Substitutions in a minibinder, one candidate at a time

The target is a bacterial dinitrogenase iron-molybdenum cofactor biosynthesis domain-containing protein.

Target sequence: MKIAITAQGQTPQSTVDPRFGRAAWLLIHDDCDNSWESIDNIAGRDTAHGAGIQAAQKVADHGVEALITGAIGPKAFTSLTAGRIRIYHGATGTAQEALAAFKAGKLKEASEQDATGGV

Starting binder sequence: SDYRKAFRDFLRILLVILKNPGKYSSEEDYKKAKKEYVEEYIKKVKKENPEVAEELEKAAKKVLGEQ

In silico complex, binder last:
Amino acid sequence: MKIAITAQGQTPQSTVDPRFGRAAWLLIHDDCDNSWESIDNIAGRDTAHGAGIQAAQKVADHGVEALITGAIGPKAFTSLTAGRIRIYHGATGTAQEALAAFKAGKLKEASEQDATGGV
Amino acid sequence: SDYRKAFRDFLRILLVILKNPGKYSSEEDYKKAKKEYVEEYIKKVKKENPEVAEELEKAAKKVLGEQ
Repeated sequence: MKIAITAQGQTPQSTVDPRFGRAAWLLIHDDCDNSWESIDNIAGRDTAHGAGIQAAQKVADHGVEALITGAIGPKAFTSLTAGRIRIYHGATGTAQEALAAFKAGKLKEASEQDATGGV
Repeated sequence: SDYRKAFRDFLRILLVILKNPGKYSSEEDYKKAKKEYVEEYIKKVKKENPEVAEELEKAAKKVLGEQ
């Protein structure tokens, strides 16, 4: 299972980025080997249009099945849901801590009603 | 795998429309581009995966419909 986490830096010890489309980094954790990959999304922060969709494309291109983030906007939610990527919101702390919370069943899956926040 | 490929191609089409708003100097041009790209792609997906095509068309309307 591959899991994406929005982060303010490129390591698992980095703080979760509460934004999705404008997050500085997308961290991909692979449960098969407990490896981490970091994806630079800094250029996506400067995108005037489609930041949420651009971030969703990066997530999808890496075969991600679940996303962990703080908040998510409606266009990103719709796009990821169409891709059958499950979305868990309200994550805080480090990316490693958010992953542990997800695996412990402590994060809630976002609904369409929850997707009123940022990009 | 066919679903994941269709989804990734769908996202690319949405980004072409969304990242280049200056390419569409009017609302009419934007609506035309949306219609041409989305409808043509949805027709291709529908031939192979009619259920996937329905889901992607609904998502496209939400993402692009009022813009």

All structures and binding effects described here are computed by a model, not measured.

The first candidate is L18F, in the binder's first helix, where the leucine rests against target G50 and I53. For L18F, the model expects binding to hold about level. The phenylalanine meets the same residues, so its larger ring seems to find nothing extra to grip. The starting design remains the template, the best design so far and the base for the next candidate.

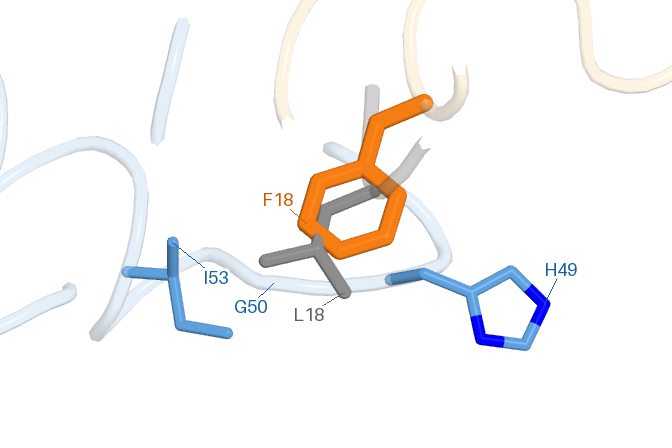
L18F near target H49, G50 and I53, with the old binder laid onto the new pose, the old side chain gray, the new one orange and target residues blue. Dashes in these pictures mark polar contacts in a single prediction; the text follows the consensus of the predictions, so the two can differ.

F7Y adds a hydroxyl to a first-helix ring that lies against target A60, S79, A82 and G83. The binder carrying F7Y is predicted to outperform the template. The tyrosine keeps its packing on A82 and G83, leaves A60, and forms a hydrogen bond with the backbone of S79. That bond probably anchors the ring against a patch where small side chains leave the target's main chain accessible. F7Y joins the template.

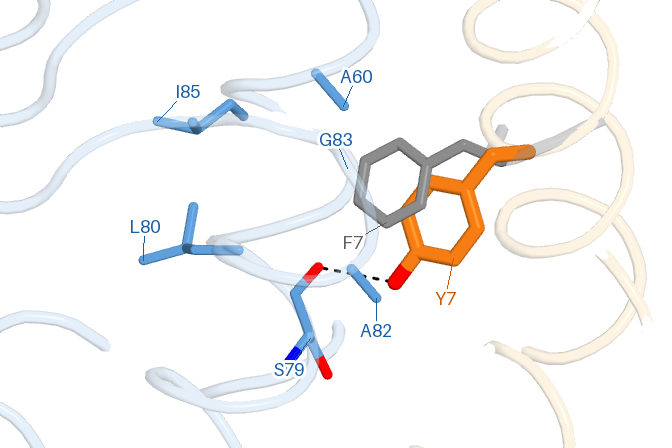
F7Y among target A60, S79, L80, A82, G83 and I85.

R12H replaces a first-helix arginine that forms a salt bridge with target D61. Swapping it in is expected to leave an about equally good binder. The shorter, mostly neutral histidine loses the bridge and only grazes target Q57. This suggests that the charge pair contributes little, as often happens when water competes for both partners. The template keeps R12.

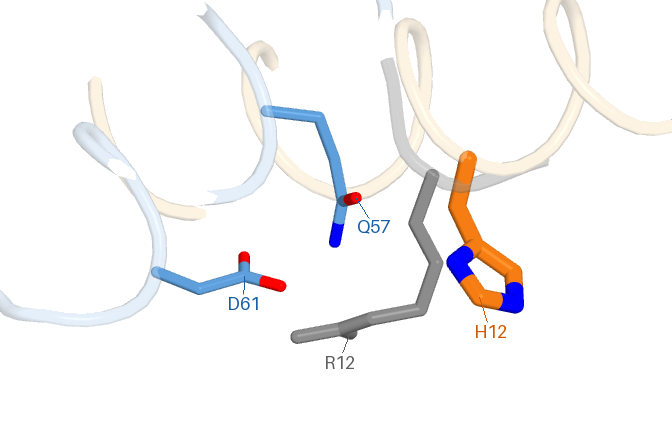
R12H beside target Q57 and D61.

L15V shortens a first-helix side chain that touches target I53, Q54 and Q57. When L15V is modeled, the complex is stabilized. The valine stays against Q54 and Q57 but no longer reaches I53. A compact side chain may sit more comfortably against this target helix, although no new contact explains the gain. L15V is carried forward.

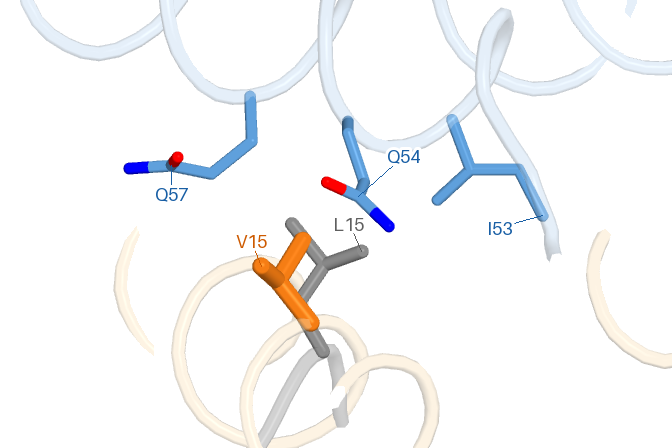
L15V facing target I53, Q54 and Q57.

Y3F removes a hydroxyl near the binder's N-terminus, where the tyrosine hydrogen-bonds to the backbone of target A82 and leans on target R84. The model expects binding to stay about the same. The phenylalanine lies against target G83 and R84, while binder R4 gains packing on R84 and binder A59 on A82. The added packing plausibly offsets the lost hydrogen bond. The template is unchanged.

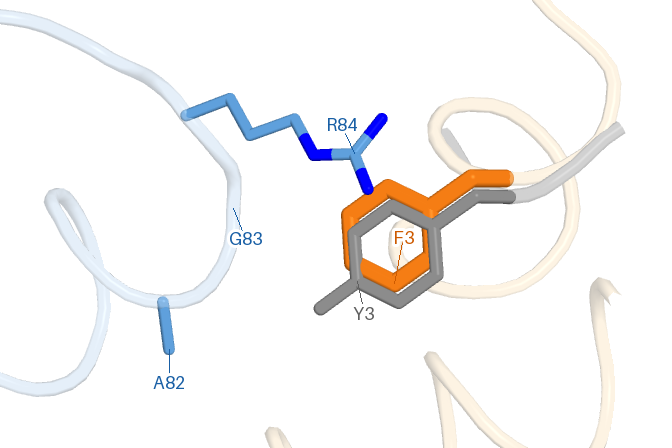
Y3F beside target A82, G83 and R84.

Y3F+P21R pairs that same substitution with one at the far end of the first helix, where the proline touches target H49. This binder is predicted to bind more strongly than the template. F3 again meets target G83 and R84, and R21 keeps the contact with H49. Binder L18 shifts from target I53 to H49 and G50. Since Y3F alone makes little difference, P21R probably supplies the gain, by itself or together with F3, perhaps by letting the helix end settle against the target loop. Both substitutions enter the template.

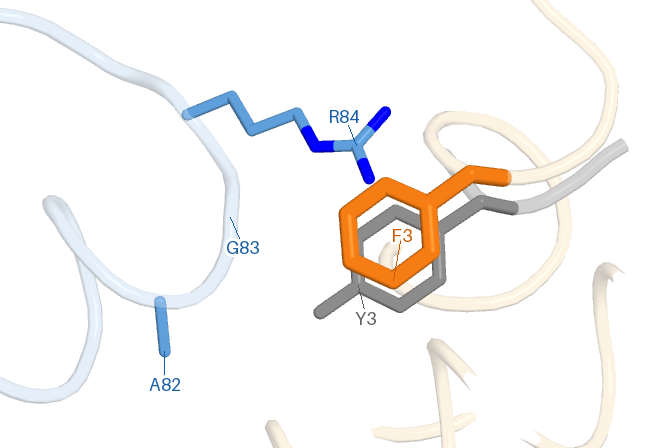
The Y3F substitution of this pair, with target A82, G83 and R84.

L11V+V15E changes neighboring turns of the first helix, where L11 touches target Q57 and V15 touches target Q54 and Q57. Swapping in the pair is expected to leave a far weaker binder. Both new residues still meet Q57, but E15 brings a negative charge close to target D61. Repulsion between the acids is a likely cost, and the shorter reach of V11 may be another, though this candidate cannot separate them. Neither is kept.

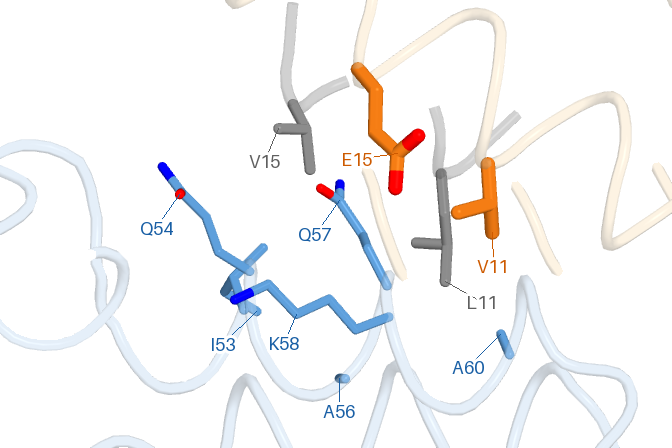
L11V+V15E opposite target I53, Q54, A56, Q57, K58 and A60.

L11H changes only the binder leucine that rests on target Q57. In the model, the complex is greatly destabilized. The histidine actually touches more of the target, reaching I53 and A56 as well as Q57, so lost contact is not the explanation. More likely, a polar ring gives up water to sit beside nonpolar side chains and gets no hydrogen bond in return. L11 stays.

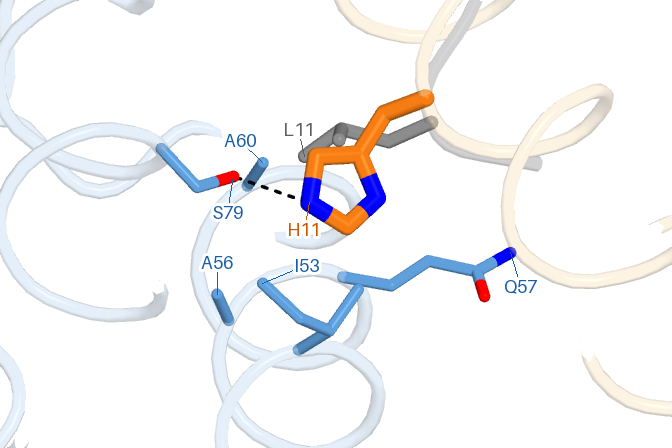
L11H among target I53, A56, Q57, A60 and S79.

F3D puts an acid in place of the binder ring that covers target G83 and R84. For F3D, the model expects binding to fall sharply. The aspartate makes no lasting contact with the target, despite the positive charge on R84. Binder Y7 also trades its hydrogen bond to the target S79 backbone for one to R84. The ring at position 3 thus seems both to provide packing and to help keep Y7 seated. The template retains F3.

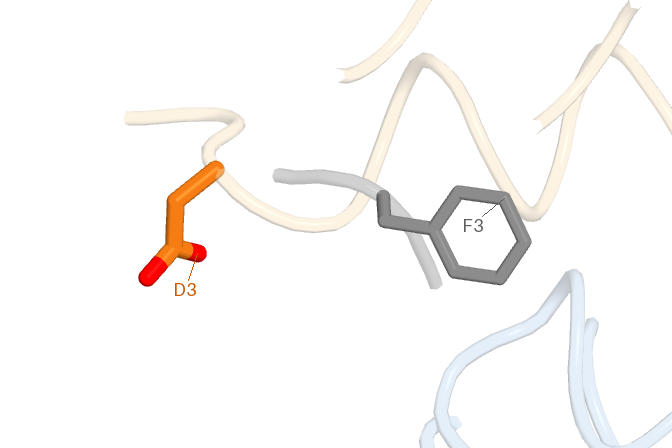
F3D, with the old binder laid onto the new pose and no target residue close enough to be drawn.

K62N+V63W alters the binder's third helix, where K62 brushes target T78 and V63 lightly touches target T78, S79 and A82. The binder carrying both is predicted to underperform the template by a wide margin. N62 settles on T78 and W63 reaches target I53, while binder F3, R4 and A59 lose packing along target A82 to R84. The bulky tryptophan may push the binder out of position, but its effect is not isolated. The pair is dropped.

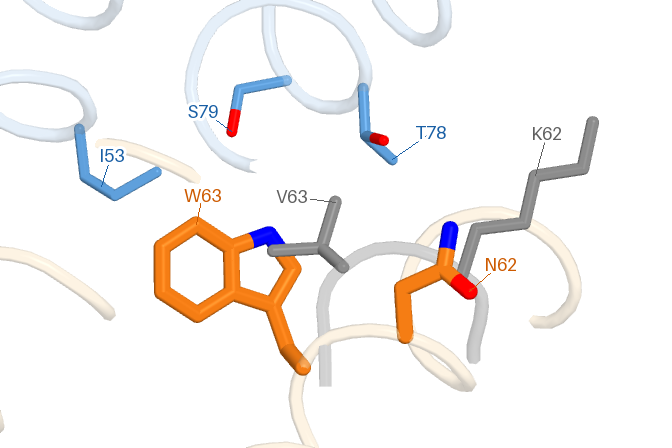
K62N+V63W near target I53, T78 and S79, with the old binder laid onto the new pose.

I17L changes a first-helix residue that has no consistent contact with the target. Swapping in leucine should, by the model's prediction, leave the binder about as good as before. The leucine does not engage the target either, and a similar hydrophobic side chain away from the interface presumably changes little. The template keeps I17.

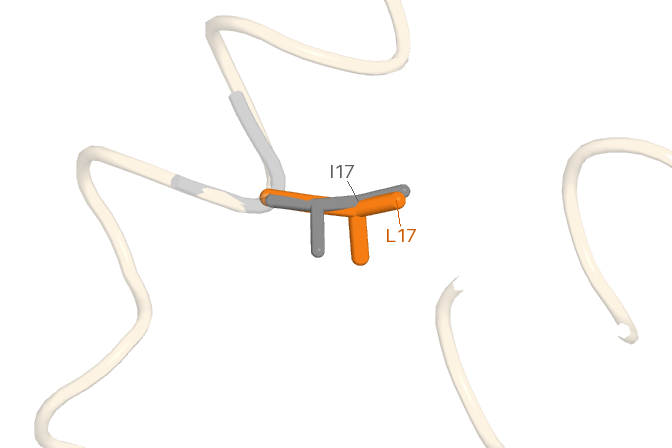
I17L, with no target residue near enough to be drawn.

E55W replaces the third-helix glutamate that forms a salt bridge with target R84. When E55W is modeled, the complex becomes much less stable. The tryptophan only skims R84, and binder F3, R4 and R8 lose packing on target G83, R84 and D61, respectively. The glutamate may hold R84 where the first helix can use it, which would explain why this bridge appears to matter more than the one made by binder R12. E55 stays.

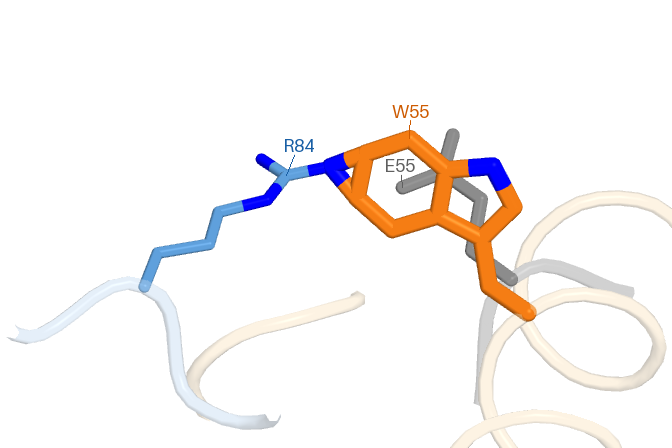
E55W next to target R84.

Y7Q exchanges the binder tyrosine that hydrogen-bonds to the target S79 backbone and covers target A82 and G83. Here the model expects a steep drop in binding. The glutamine preserves the hydrogen bond and touches S79 and G83, but it loses A82, and binder R4 lets go of target R84. The bond alone is apparently not enough without the broad, rigid ring behind it. The template keeps Y7.

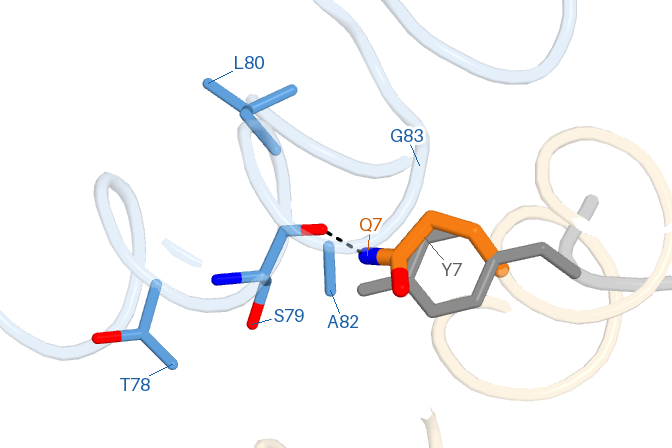
Y7Q beside target T78, S79, L80, A82 and G83.

F3L+K62L places leucines in the first and third helices, where F3 lies on target G83 and R84 and K62 just reaches target T78. This binder is predicted to fall far short of the template. L3 has no stable contact with the target, and L62 touches T78 as faintly as the lysine does. Losing the ring is the likelier cause, in line with F3D, although K62L may contribute. Neither is carried forward.

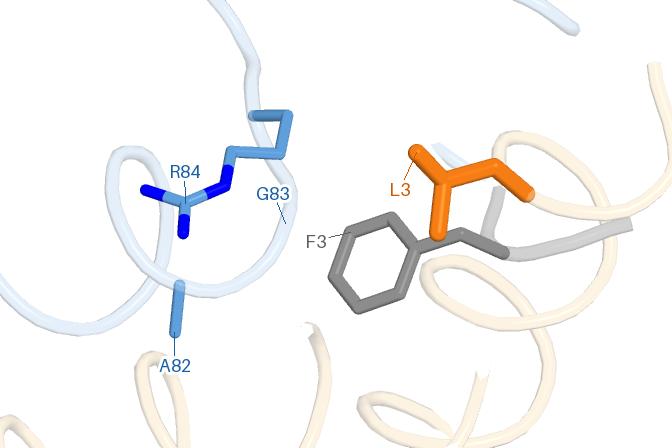
The F3L substitution, with target A82, G83 and R84.

Y7F+K19E+A59N alters the tyrosine bonded to the target S79 backbone, a first-helix lysine that grazes target Q54, and a third-helix alanine resting on target A82. Swapping in all three is expected to weaken the binder greatly. F7 lies against target S79, A82 and G83 without the hydrogen bond, while E19 and N59 keep their predecessors' contacts. The earlier F7Y result points to the missing hydroxyl as part of the cost, but the other substitutions may add to it. The template stands.

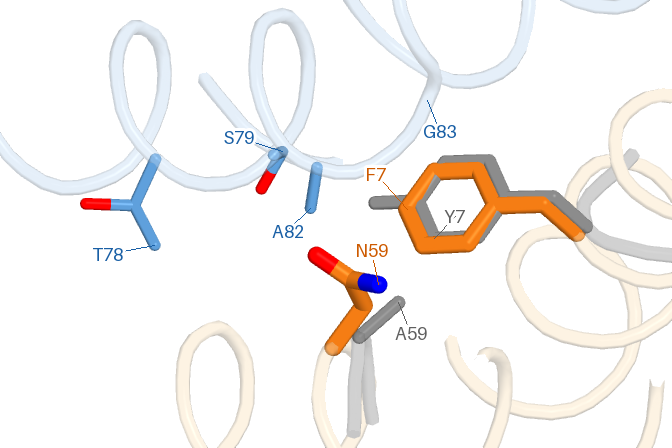
Y7F and A59N near target T78, S79, A82 and G83.

L11S+R21I+V63S changes the leucine on target Q57, the arginine on target H49, and the valine that skims target T78, S79 and A82. The modeled complex is strongly destabilized. S11 now meets target A60 and D61, I21 has no settled partner, and S63 hydrogen-bonds to S79. The new bond apparently cannot make up for lost hydrophobic bulk and the lost H49 contact, though no single substitution can be blamed. All three are discarded.

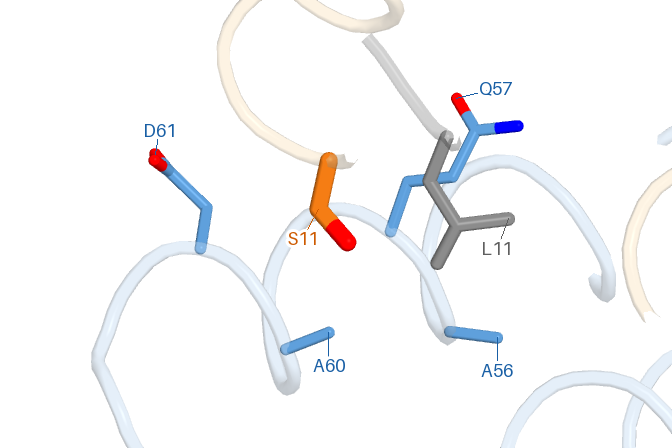
The L11S substitution, with target A56, Q57, A60 and D61.

Y37A+G65A+E66A puts one alanine in the second helix and two near the end of the third, replacing residues that have no regular contact with the target. For this set, the model expects binding to rise. A66 now rests on target T78, and binder L11 gains target I53 and A56, while A37 and A65 stay off the interface. Alanine favors a helix more than glycine does, so a steadier helix end may help, but the credit cannot be divided. All three are kept.

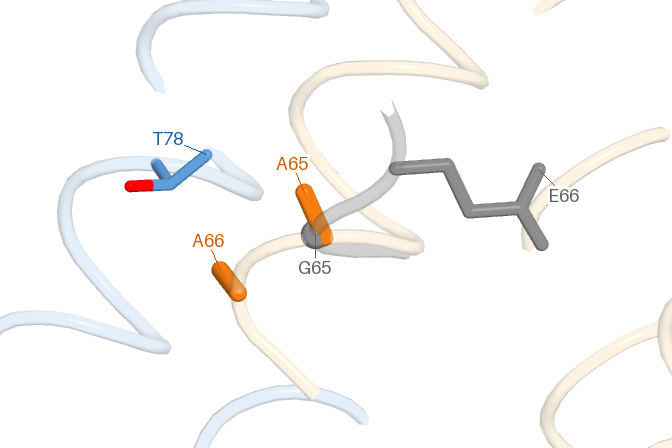
G65A and E66A with target T78, the old binder laid onto the new pose.

That candidate is the best overall. It carries Y3F+F7Y+L15V+P21R+Y37A+G65A+E66A and is predicted to bind far better than the starting design, with a confidently modeled interface.

Final binder sequence: SDFRKAYRDFLRILVVILKNRGKYSSEEDYKKAKKEAVEEYIKKVKKENPEVAEELEKAAKKVLAAQ

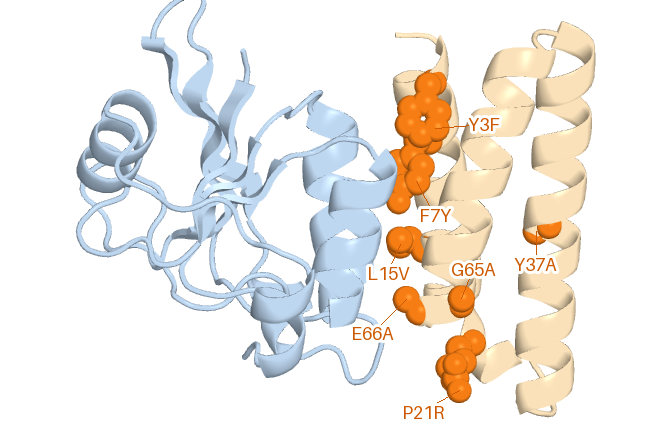
The whole final complex, with the target pale blue, the binder pale orange and the side chains that differ from the start as orange spheres.

The predictions favor a binder whose first helix carries most of the interface, with aromatic rings against the target stretch from S79 to R84. Binder position 3 accepts phenylalanine or tyrosine, while position 7 does best with tyrosine, which offers both a ring and a hydrogen bond to the target backbone. Along the target helix from I53 to Q57, the model prefers leucine at binder position 11 and the compact valine at 15. Position 18 takes leucine or phenylalanine. Arginine at 21 is favored over proline in the company of F3, although it is not among the final design's main contacts.

From the third helix, the predictions favor glutamate at 55 to pair with target R84, and the best design sets small alanines at 59 and 66 against target A82 and T78. They argue against removing either ring at binder positions 3 and 7, making position 11 polar, or trading the E55 salt bridge for bulk. Less certainly, because these changes appear only in combinations, they also disfavor an acid at binder position 15, close to target D61, and a very large side chain at binder position 63.